# Antibody Fv variants against bacterial archease

The target was a bacterial archease, from a protein family known for assisting the RNA ligase RtcB. Its site centred on a proline-containing loop and the strand following it, bordered by neighbouring strands and charged helical residues.

Target sequence: MTAGFEILDHTADIGVRAWGRTPEEMFEHAVRALFHLMYDPATIAPRLAREVEVHAEGYEYLLVDLFNEILYLFDAEKLAFGDVTILELSPERARIRLVGEPFDPSRHEGRIYVKAATLHQLKVEKRDGLWMGEVYLDI

Starting antibody Fv: VH: QVQLVQSGAEVKKPGASVKVSCKAFGYIFTLDVMHWVRQAPGQGLEWVGWIYPRSGKTKYAQKFQGRVTMTRDTSISTAYMELSRLRSDDTAVYYCARGDFYNDLSRLDVWGQGTMVTVSS VL: DIQMTQSPSSVSASVGDRVTIACRASQDIDKYLNWYQQRPGKAPQLLIYAADKLESGVPSRFSGSGSGTDFTLTINSLQPEDFATYYCQQDYTDATTFGGGTKLEIK

Folding the sequences together gives this model.
Amino acid sequence: MTAGFEILDHTADIGVRAWGRTPEEMFEHAVRALFHLMYDPATIAPRLAREVEVHAEGYEYLLVDLFNEILYLFDAEKLAFGDVTILELSPERARIRLVGEPFDPSRHEGRIYVKAATLHQLKVEKRDGLWMGEVYLDI
Amino acid sequence: QVQLVQSGAEVKKPGASVKVSCKAFGYIFTLDVMHWVRQAPGQGLEWVGWIYPRSGKTKYAQKFQGRVTMTRDTSISTAYMELSRLRSDDTAVYYCARGDFYNDLSRLDVWGQGTMVTVSS
Amino acid sequence: DIQMTQSPSSVSASVGDRVTIACRASQDIDKYLNWYQQRPGKAPQLLIYAADKLESGVPSRFSGSGSGTDFTLTINSLQPEDFATYYCQQDYTDATTFGGGTKLEIK
Repeated sequence: MTAGFEILDHTADIGVRAWGRTPEEMFEHAVRALFHLMYDPATIAPRLAREVEVHAEGYEYLLVDLFNEILYLFDAEKLAFGDVTILELSPERARIRLVGEPFDPSRHEGRIYVKAATLHQLKVEKRDGLWMGEVYLDI
Repeated sequence: QVQLVQSGAEVKKPGASVKVSCKAFGYIFTLDVMHWVRQAPGQGLEWVGWIYPRSGKTKYAQKFQGRVTMTRDTSISTAYMELSRLRSDDTAVYYCARGDFYNDLSRLDVWGQGTMVTVSS
Repeated sequence: DIQMTQSPSSVSASVGDRVTIACRASQDIDKYLNWYQQRPGKAPQLLIYAADKLESGVPSRFSGSGSGTDFTLTINSLQPEDFATYYCQQDYTDATTFGGGTKLEIK
């Protein structure tokens, strides 16, 4: 089983599903799915980095908090990211490194405006050695 | 103690290719961008391009587009620069340098020792 | 491409002098400007980043200033080891460029 993600596209709702053999792989692919929804990550040059650290009870809330931090960086600081590294991950703490550049409408095309990550049908579970996460987004 | 160690000097004829290596020590190779910069004898610094080792994404100076290829092997923390169809004005010292953006800024904070490439008939 | 113009191309000075080197960008690059020192026969070394921030281990006699298009490297109380060539570099875009260099020679 390789790690990956897919977009969950319903008529009223959009979300991401991601999976991996470790929680770190699943988190990485979930964040990459969010990038793909917001813009084309391949067009984002590696010019700066940001570290984000969140604390919560359980992987589910950690994932939502990470998503909302990434959305904040895009909305408030106008930063877009093409790469992510999971630096530390436990059920109570996540620390990630985001690499990208300031979003420039003349060079980058925005895709979907994402307002927030939600708790709606939020799920992180492990089955048969595979971690899976699902996060629905408010657009 | 971050260190970049480059392959040795090369002597080439016009029309040949050269591949220079740069092995990284003392940091996580995939977290920072690797630049290549050259300096012809008695001249200034000239940027050739960068590679981001995590993804393999590259950017080349327009002057070298079509003649340069940058690659890496993450299993041995090594970056490579290959320059083809060499001419005498490609004679230069070629440096690798780490583009560190740990502090939200891109700067070339660690340099290799340089590799002299001489192109002569 | 963003062009970086350094002046002067060379300067002669004595130990103890104050030396100023200028760098001009062809467009506004905010504070995305770095300075490097290159001693003869050696690789360049980072001195200043983000226009005015001193790299770890660099003596406090070095300073940088400026933003936008005009930047300055200043060396207070010049020492024998400071005779070298100095380069500015913009990292405002993903296609970085260097200035032509300023050679600092002993008078």

Numbering runs sequentially along each chain and follows no antibody scheme. Antibody residues are marked heavy or light, and residues without a chain name belong to the target. All structures and outcomes here reflect a prediction of the interface, and none was measured in a laboratory.

## The central aromatics and CDR-H1

Step 1 applied heavy Y52V/F101W and light D94N to the starting design. Heavy Y52 had rested against P46 and D83 and hydrogen-bonded to D83, heavy F101 had lain across P46, R47, L48, A49 and V99, and light D94 had touched A45 and R47. The modelled interface deteriorated sharply, and the antibody could no longer be placed reliably. Removing the tyrosine ring or crowding the loop with tryptophan could explain this, but the edits were not tested separately.

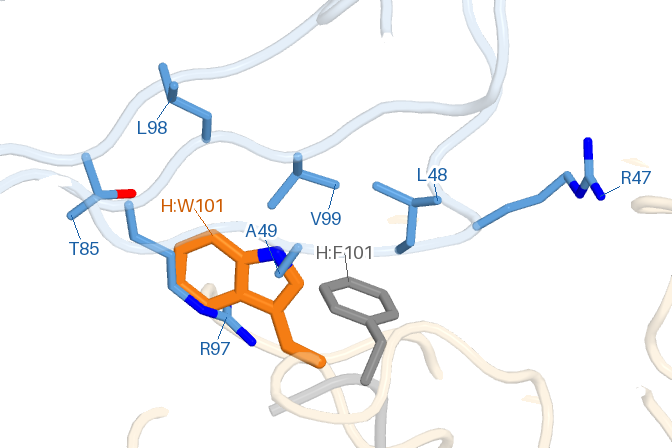
Heavy F101W is overlaid on the earlier pose, with the old side chain gray, the new one orange and target residues, including R47, L48, A49 and V99, blue. Here and below, any dashes link polar atoms that lie close in one sampled model; the description keeps to bonds found in a majority of the models.

Step 2 tried heavy L31V/V33L. The backbone of heavy L31 had hydrogen-bonded to R97, while heavy V33 had sat against P46. The result was a large deterioration, with no dependable pose. Both edits look conservative, yet valine branches closer to the backbone and leucine reaches farther, so either may have upset a close fit.

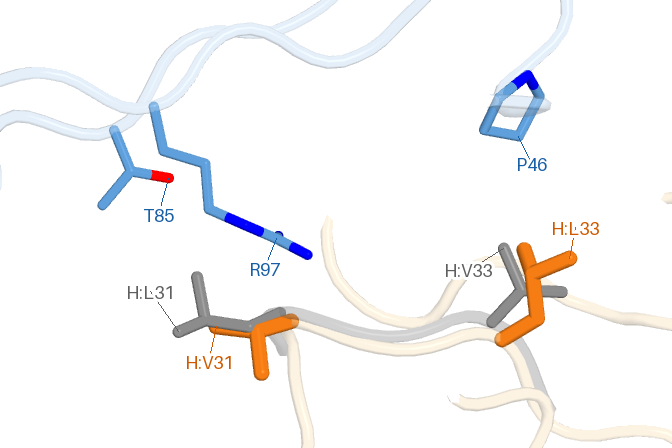
Heavy L31V/V33L is shown with target P46, T85 and R97.

In step 3, heavy Y52D/F101I replaced the tyrosine on P46 and D83 and the phenylalanine spanning P46 to A49 and V99. The modelled interface deteriorated, and the pose was too uncertain to assign contacts. An aspartate near D83 would be expected to repel it, and isoleucine lacks the flat face that had covered the loop.

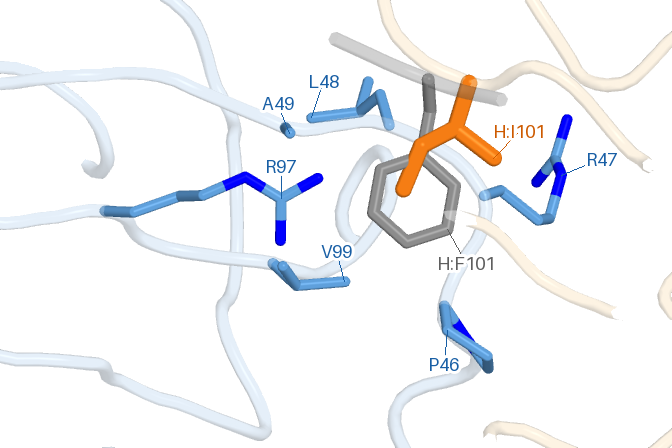
Heavy F101I appears beside target P46 to A49, R97 and V99.

## CDR-H2 and the contact with R97

Step 4 made heavy S55N/K57R, still on the starting design. Heavy S55 had no consistent partner, and heavy K57 had hydrogen-bonded to the backbone of A42 and I44. The modelled interface improved, and this became the best design so far.

Heavy R57 kept those backbone bonds, while heavy N55 made no lasting contact. Elsewhere, heavy R54 gained a hydrogen bond to T85, the backbone of light D91 gained one to R47, and light D94 stopped resting on R47. Arginine's broad guanidinium group may suit backbone carbonyls better than lysine's amine, although neither edit could be credited alone.

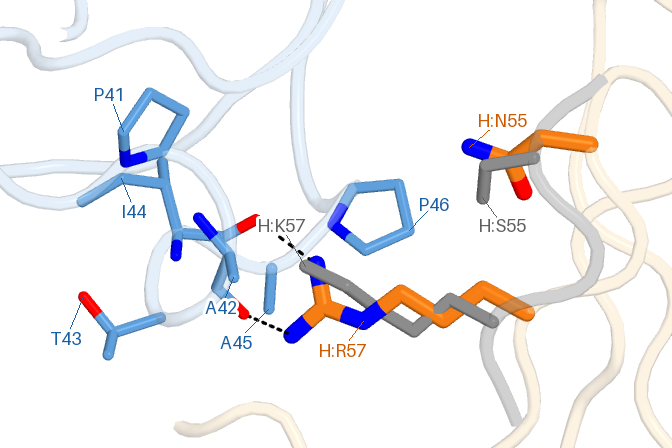
Heavy S55N/K57R is shown with the target stretch from P41 to P46.

Step 5 introduced heavy L31R/Y52N. Heavy L31 had leaned on R97 as well as bonding to it through the backbone, and heavy Y52 had engaged P46 and D83. The modelled interface deteriorated greatly, leaving no trustworthy pose. Arginine would bring positive charge near R97, and asparagine probably could not match the reach or surface of tyrosine.

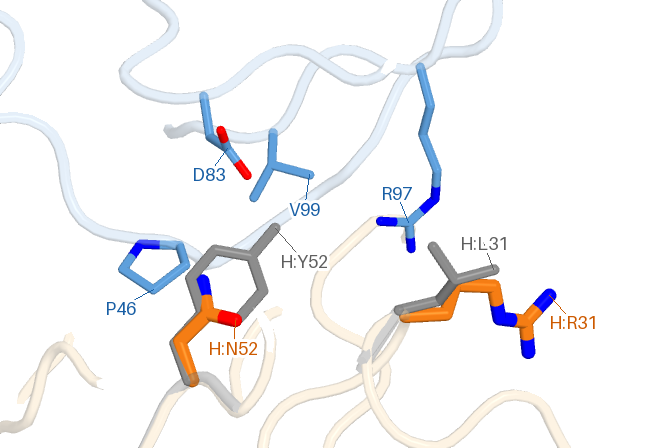
Heavy L31R/Y52N is overlaid on the earlier pose near target P46, D83, R97 and V99.

Step 6 was the single edit heavy L31F, at the leucine lying against R97. A large improvement in the modelled interface followed, and the edit was carried forward with heavy S55N/K57R. Heavy F31 retained both the backbone bond and the packing on R97, so no new partner explained the gain. A plausible reason is that an aromatic face fits against arginine better than leucine does, perhaps with some cation–π attraction.

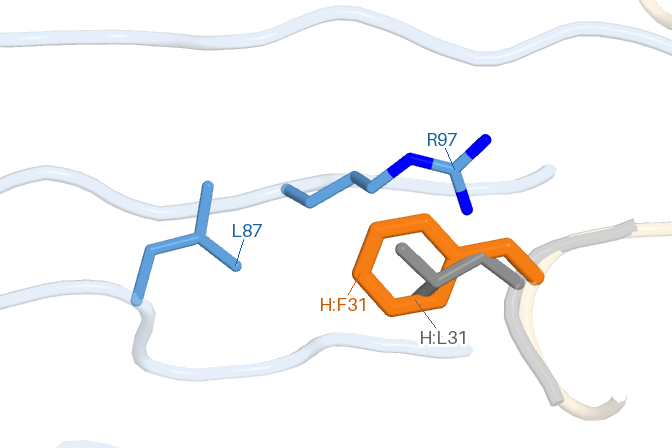
Heavy L31F is drawn with target L87 and R97.

Step 7 paired heavy R54K with light D52S. Heavy R54 had formed salt bridges with E28 and D83, hydrogen-bonded to T85 and the V84 backbone, and rested on T85, close to the like charge of R32. Light D52 had no regular contact. The modelled interface was essentially unchanged, and the edits were not kept. Heavy K54, still near R32, held D83 and the V84 backbone but gave up E28 and T85, suggesting that those extra contacts added little.

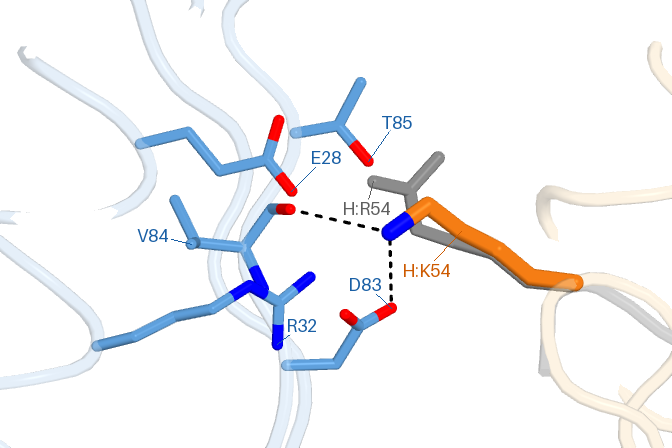
Heavy R54K is shown among target E28, R32, D83, V84 and T85.

In step 8, heavy F31R/R57W replaced the ring on R97 and the arginine bonded to the A42 and I44 backbone. The modelled interface deteriorated relative to the best design so far. Heavy R31 preserved the contacts with R97 but set a positive charge beside it. Heavy W57 lay against A42, I44, A45 and P46 without the former hydrogen bonds, and light D94 gained a salt bridge with R107. The new contacts apparently did not make up for charge repulsion, the lost bonds or both.

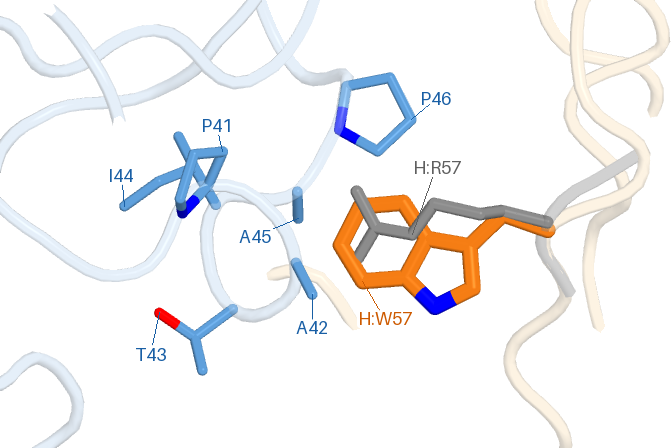
Heavy R57W appears alongside target P41 to P46.

Step 9 combined heavy F31I with light Y32A. The phenylalanine had covered R97, whereas the tyrosine had only grazed P102. Here the modelled interface deteriorated severely. Heavy I31 kept its backbone bond but no longer lay against R97, light A32 had no stable contact, and the bond from the light D91 backbone to R47 disappeared. This fitted a preference for a ring at heavy position 31, though light Y32 may also have supported the neighbouring CDR-L3 loop.

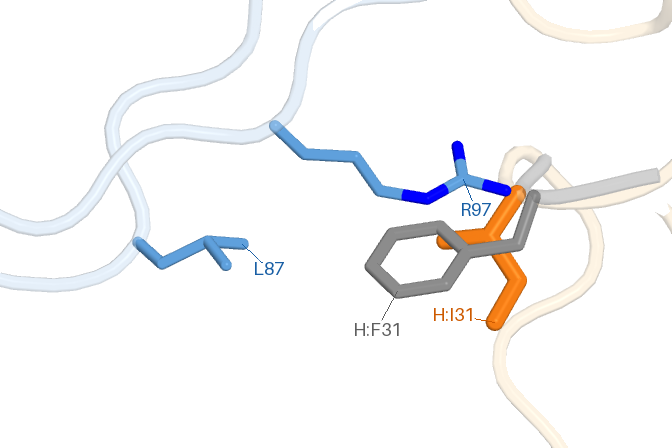
Heavy F31I is shown with target L87 and R97.

## The CDR-H1 flank and the P46 loop

Step 10 tested heavy I28T, at a CDR-H1 position with no persistent target contact. The modelled interface stayed about the same, and isoleucine was retained. Threonine found no partner either, which probably explains why adding a polar group mattered so little.

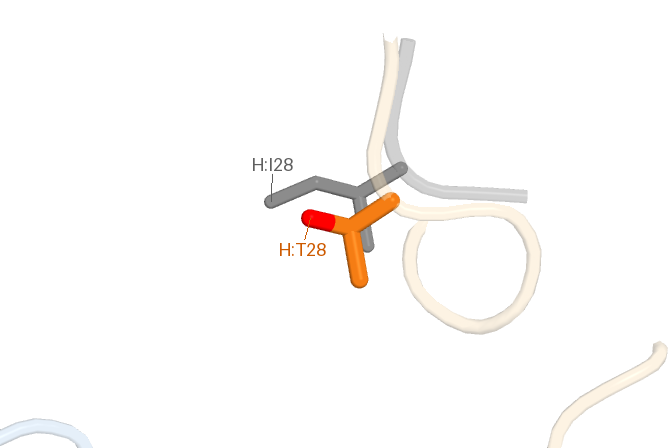
Heavy I28T is shown with no target residue close enough to draw.

Step 11 made heavy V33I/R57G, changing the valine against P46 and the arginine that reached the A42 and I44 backbone. This pair caused the modelled interface to deteriorate. Heavy I33 still met P46, but heavy G57 had no side chain to supply the hydrogen bonds. Heavy Y52 picked up V99 and light D94 touched R47 again, while light D91 lost its bond to R47. Losing the arginine was a likely cause, although extra bulk at heavy position 33 could have contributed.

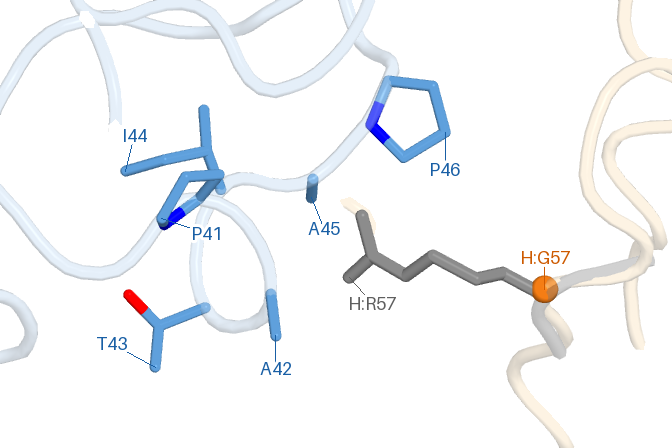
Heavy R57G is drawn beside target P41 to P46.

## CDR-H3 and the edges of the site

Step 12 introduced heavy L105N where leucine had only brushed R47. There was no appreciable change in the modelled interface, and the edit was set aside. Asparagine made similarly faint contact with R47, so the position seemed to depend little on hydrophobic surface.

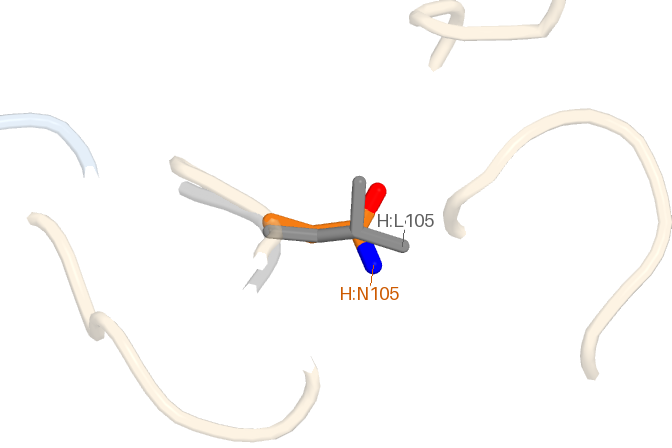
Heavy L105N appears without any target residue in drawing range.

Step 13 removed a negative charge with heavy D32N. This aspartate had formed a salt bridge with R97 in the starting design, but scarcely reached it in the best design so far. The modelled interface held level, and aspartate stayed. Heavy N32 had no consistent contact, suggesting that the charge pair contributed little in this setting.

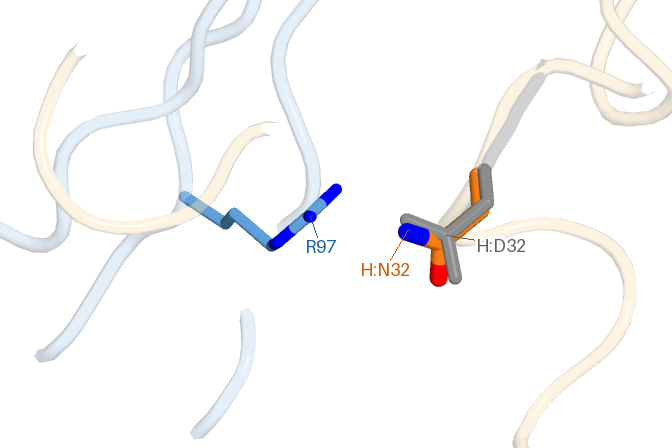
Heavy D32N is shown with target R97.

In step 14, heavy D104W replaced an aspartate that had rested on L48 and formed a salt bridge with R50. The modelled interface deteriorated sharply. Tryptophan lost both interactions and merely skimmed R47. Because this edit was made alone, the loss could be traced to this position, though the missing charge and the added bulk were both plausible causes.

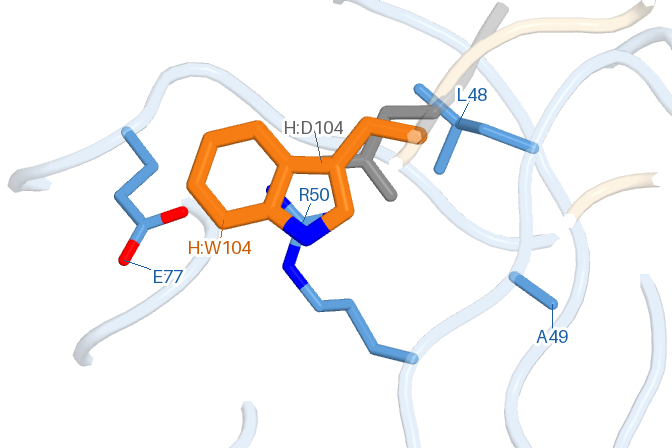
Heavy D104W is drawn with target L48, A49, R50 and E77.

Step 15 joined heavy F101Q to light D94E. The phenylalanine had stretched over P46 to A49, and the aspartate had touched A45. The outcome was a deterioration of the modelled interface. Light E94 maintained the A45 contact, whereas heavy Q101 left the loop and only just reached R97. The contacts pointed toward the lost ring, since a flexible, polar glutamine is a poor substitute for a broad nonpolar face.

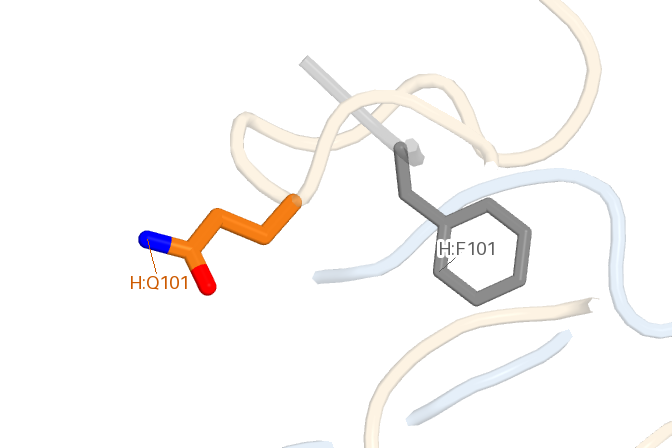
Heavy F101Q is shown with the old binder overlaid on the new pose and no target residue near enough to draw.

Step 16 combined heavy I28T with light E55Q, neither original residue having had a steady partner on the target. The modelled interface was much as before, and neither edit was adopted. Both replacements also lacked regular contacts, as expected of positions outside the working surface.

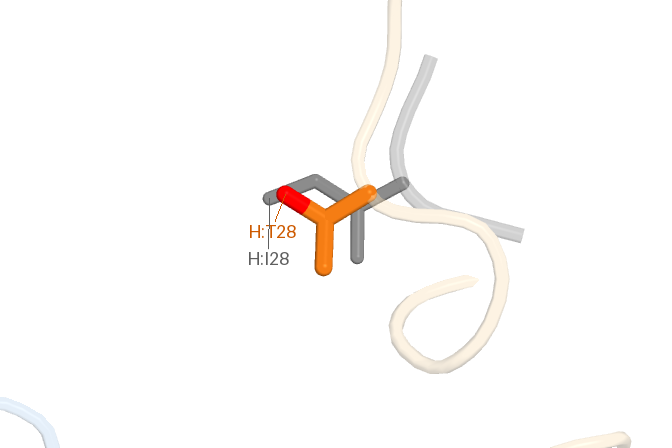
Heavy I28T is pictured with no target residue within drawing distance.

Step 17 made heavy N103D/L105N/R107I in CDR-H3. Heavy N103 and heavy R107 had no stable contacts, and heavy L105 had lightly touched R47. The modelled interface improved, and all three edits were kept.

The edited residues gained no partners themselves. Nearby, heavy S106 now rested on R47, and heavy D104 came close to the like charge of E77. The loop may have settled differently, or its more negative charge may have suited a patch containing R47 and R50. Heavy L105N alone had made no difference, which pointed to the other edits or the combination, but the contacts did not settle the cause.

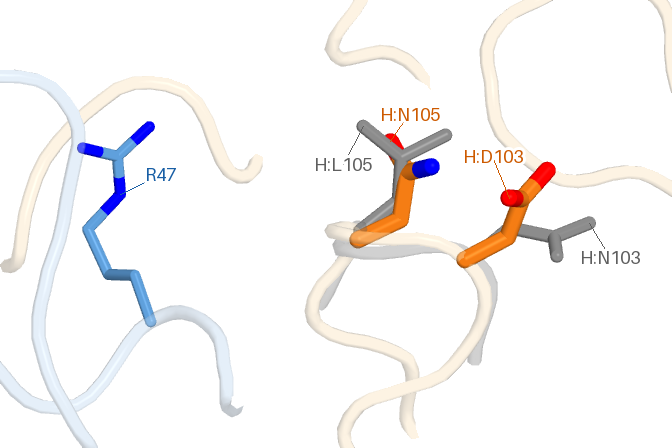
Heavy N103D/L105N is shown with target R47.

## The whole interface

The best design overall came from step 17 and carried heavy L31F/S55N/K57R/N103D/L105N/R107I with an unchanged light chain. Its modelled interface was greatly improved over the start and was predicted with confidence.

Final sequence: VH: QVQLVQSGAEVKKPGASVKVSCKAFGYIFTFDVMHWVRQAPGQGLEWVGWIYPRNGRTKYAQKFQGRVTMTRDTSISTAYMELSRLRSDDTAVYYCARGDFYDDNSILDVWGQGTMVTVSS VL: DIQMTQSPSSVSASVGDRVTIACRASQDIDKYLNWYQQRPGKAPQLLIYAADKLESGVPSRFSGSGSGTDFTLTINSLQPEDFATYYCQQDYTDATTFGGGTKLEIK

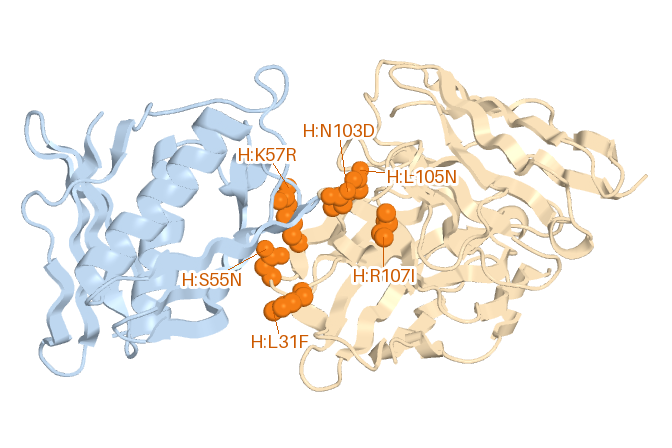
The whole final complex is shown with the target pale blue, the binder pale orange and side chains that differ from the start as orange spheres.

The predictions favored aromatic surfaces around the target's P46 loop. Heavy W50, heavy Y52 and heavy F101 gathered there with the small heavy V33, and the tyrosine also hydrogen-bonded to D83. Every variant lacking that tyrosine lost its reliable pose, though each carried other edits too. The clearest single gain came from phenylalanine at heavy position 31, which ended up against both L87 and R97.

Around that core, the predictions favored matched polar groups: arginine at heavy position 57 for the A42 and I44 backbone, arginine or lysine at heavy position 54 for D83, and aspartate at heavy position 104 for R50. Light D91 and light Y92 held R47 through their backbones. A more negative CDR-H3 accompanied a further gain, while heavy positions 28, 32 and 105 tolerated neutral polar replacements.

For predicted binding, the clearest thing to avoid was a bulky neutral residue in place of heavy D104. Combined edits also argued against replacing heavy Y52 or heavy F101, enlarging heavy V33, putting a positive or β-branched residue at heavy position 31, and giving up the hydrogen bonds made from heavy position 57.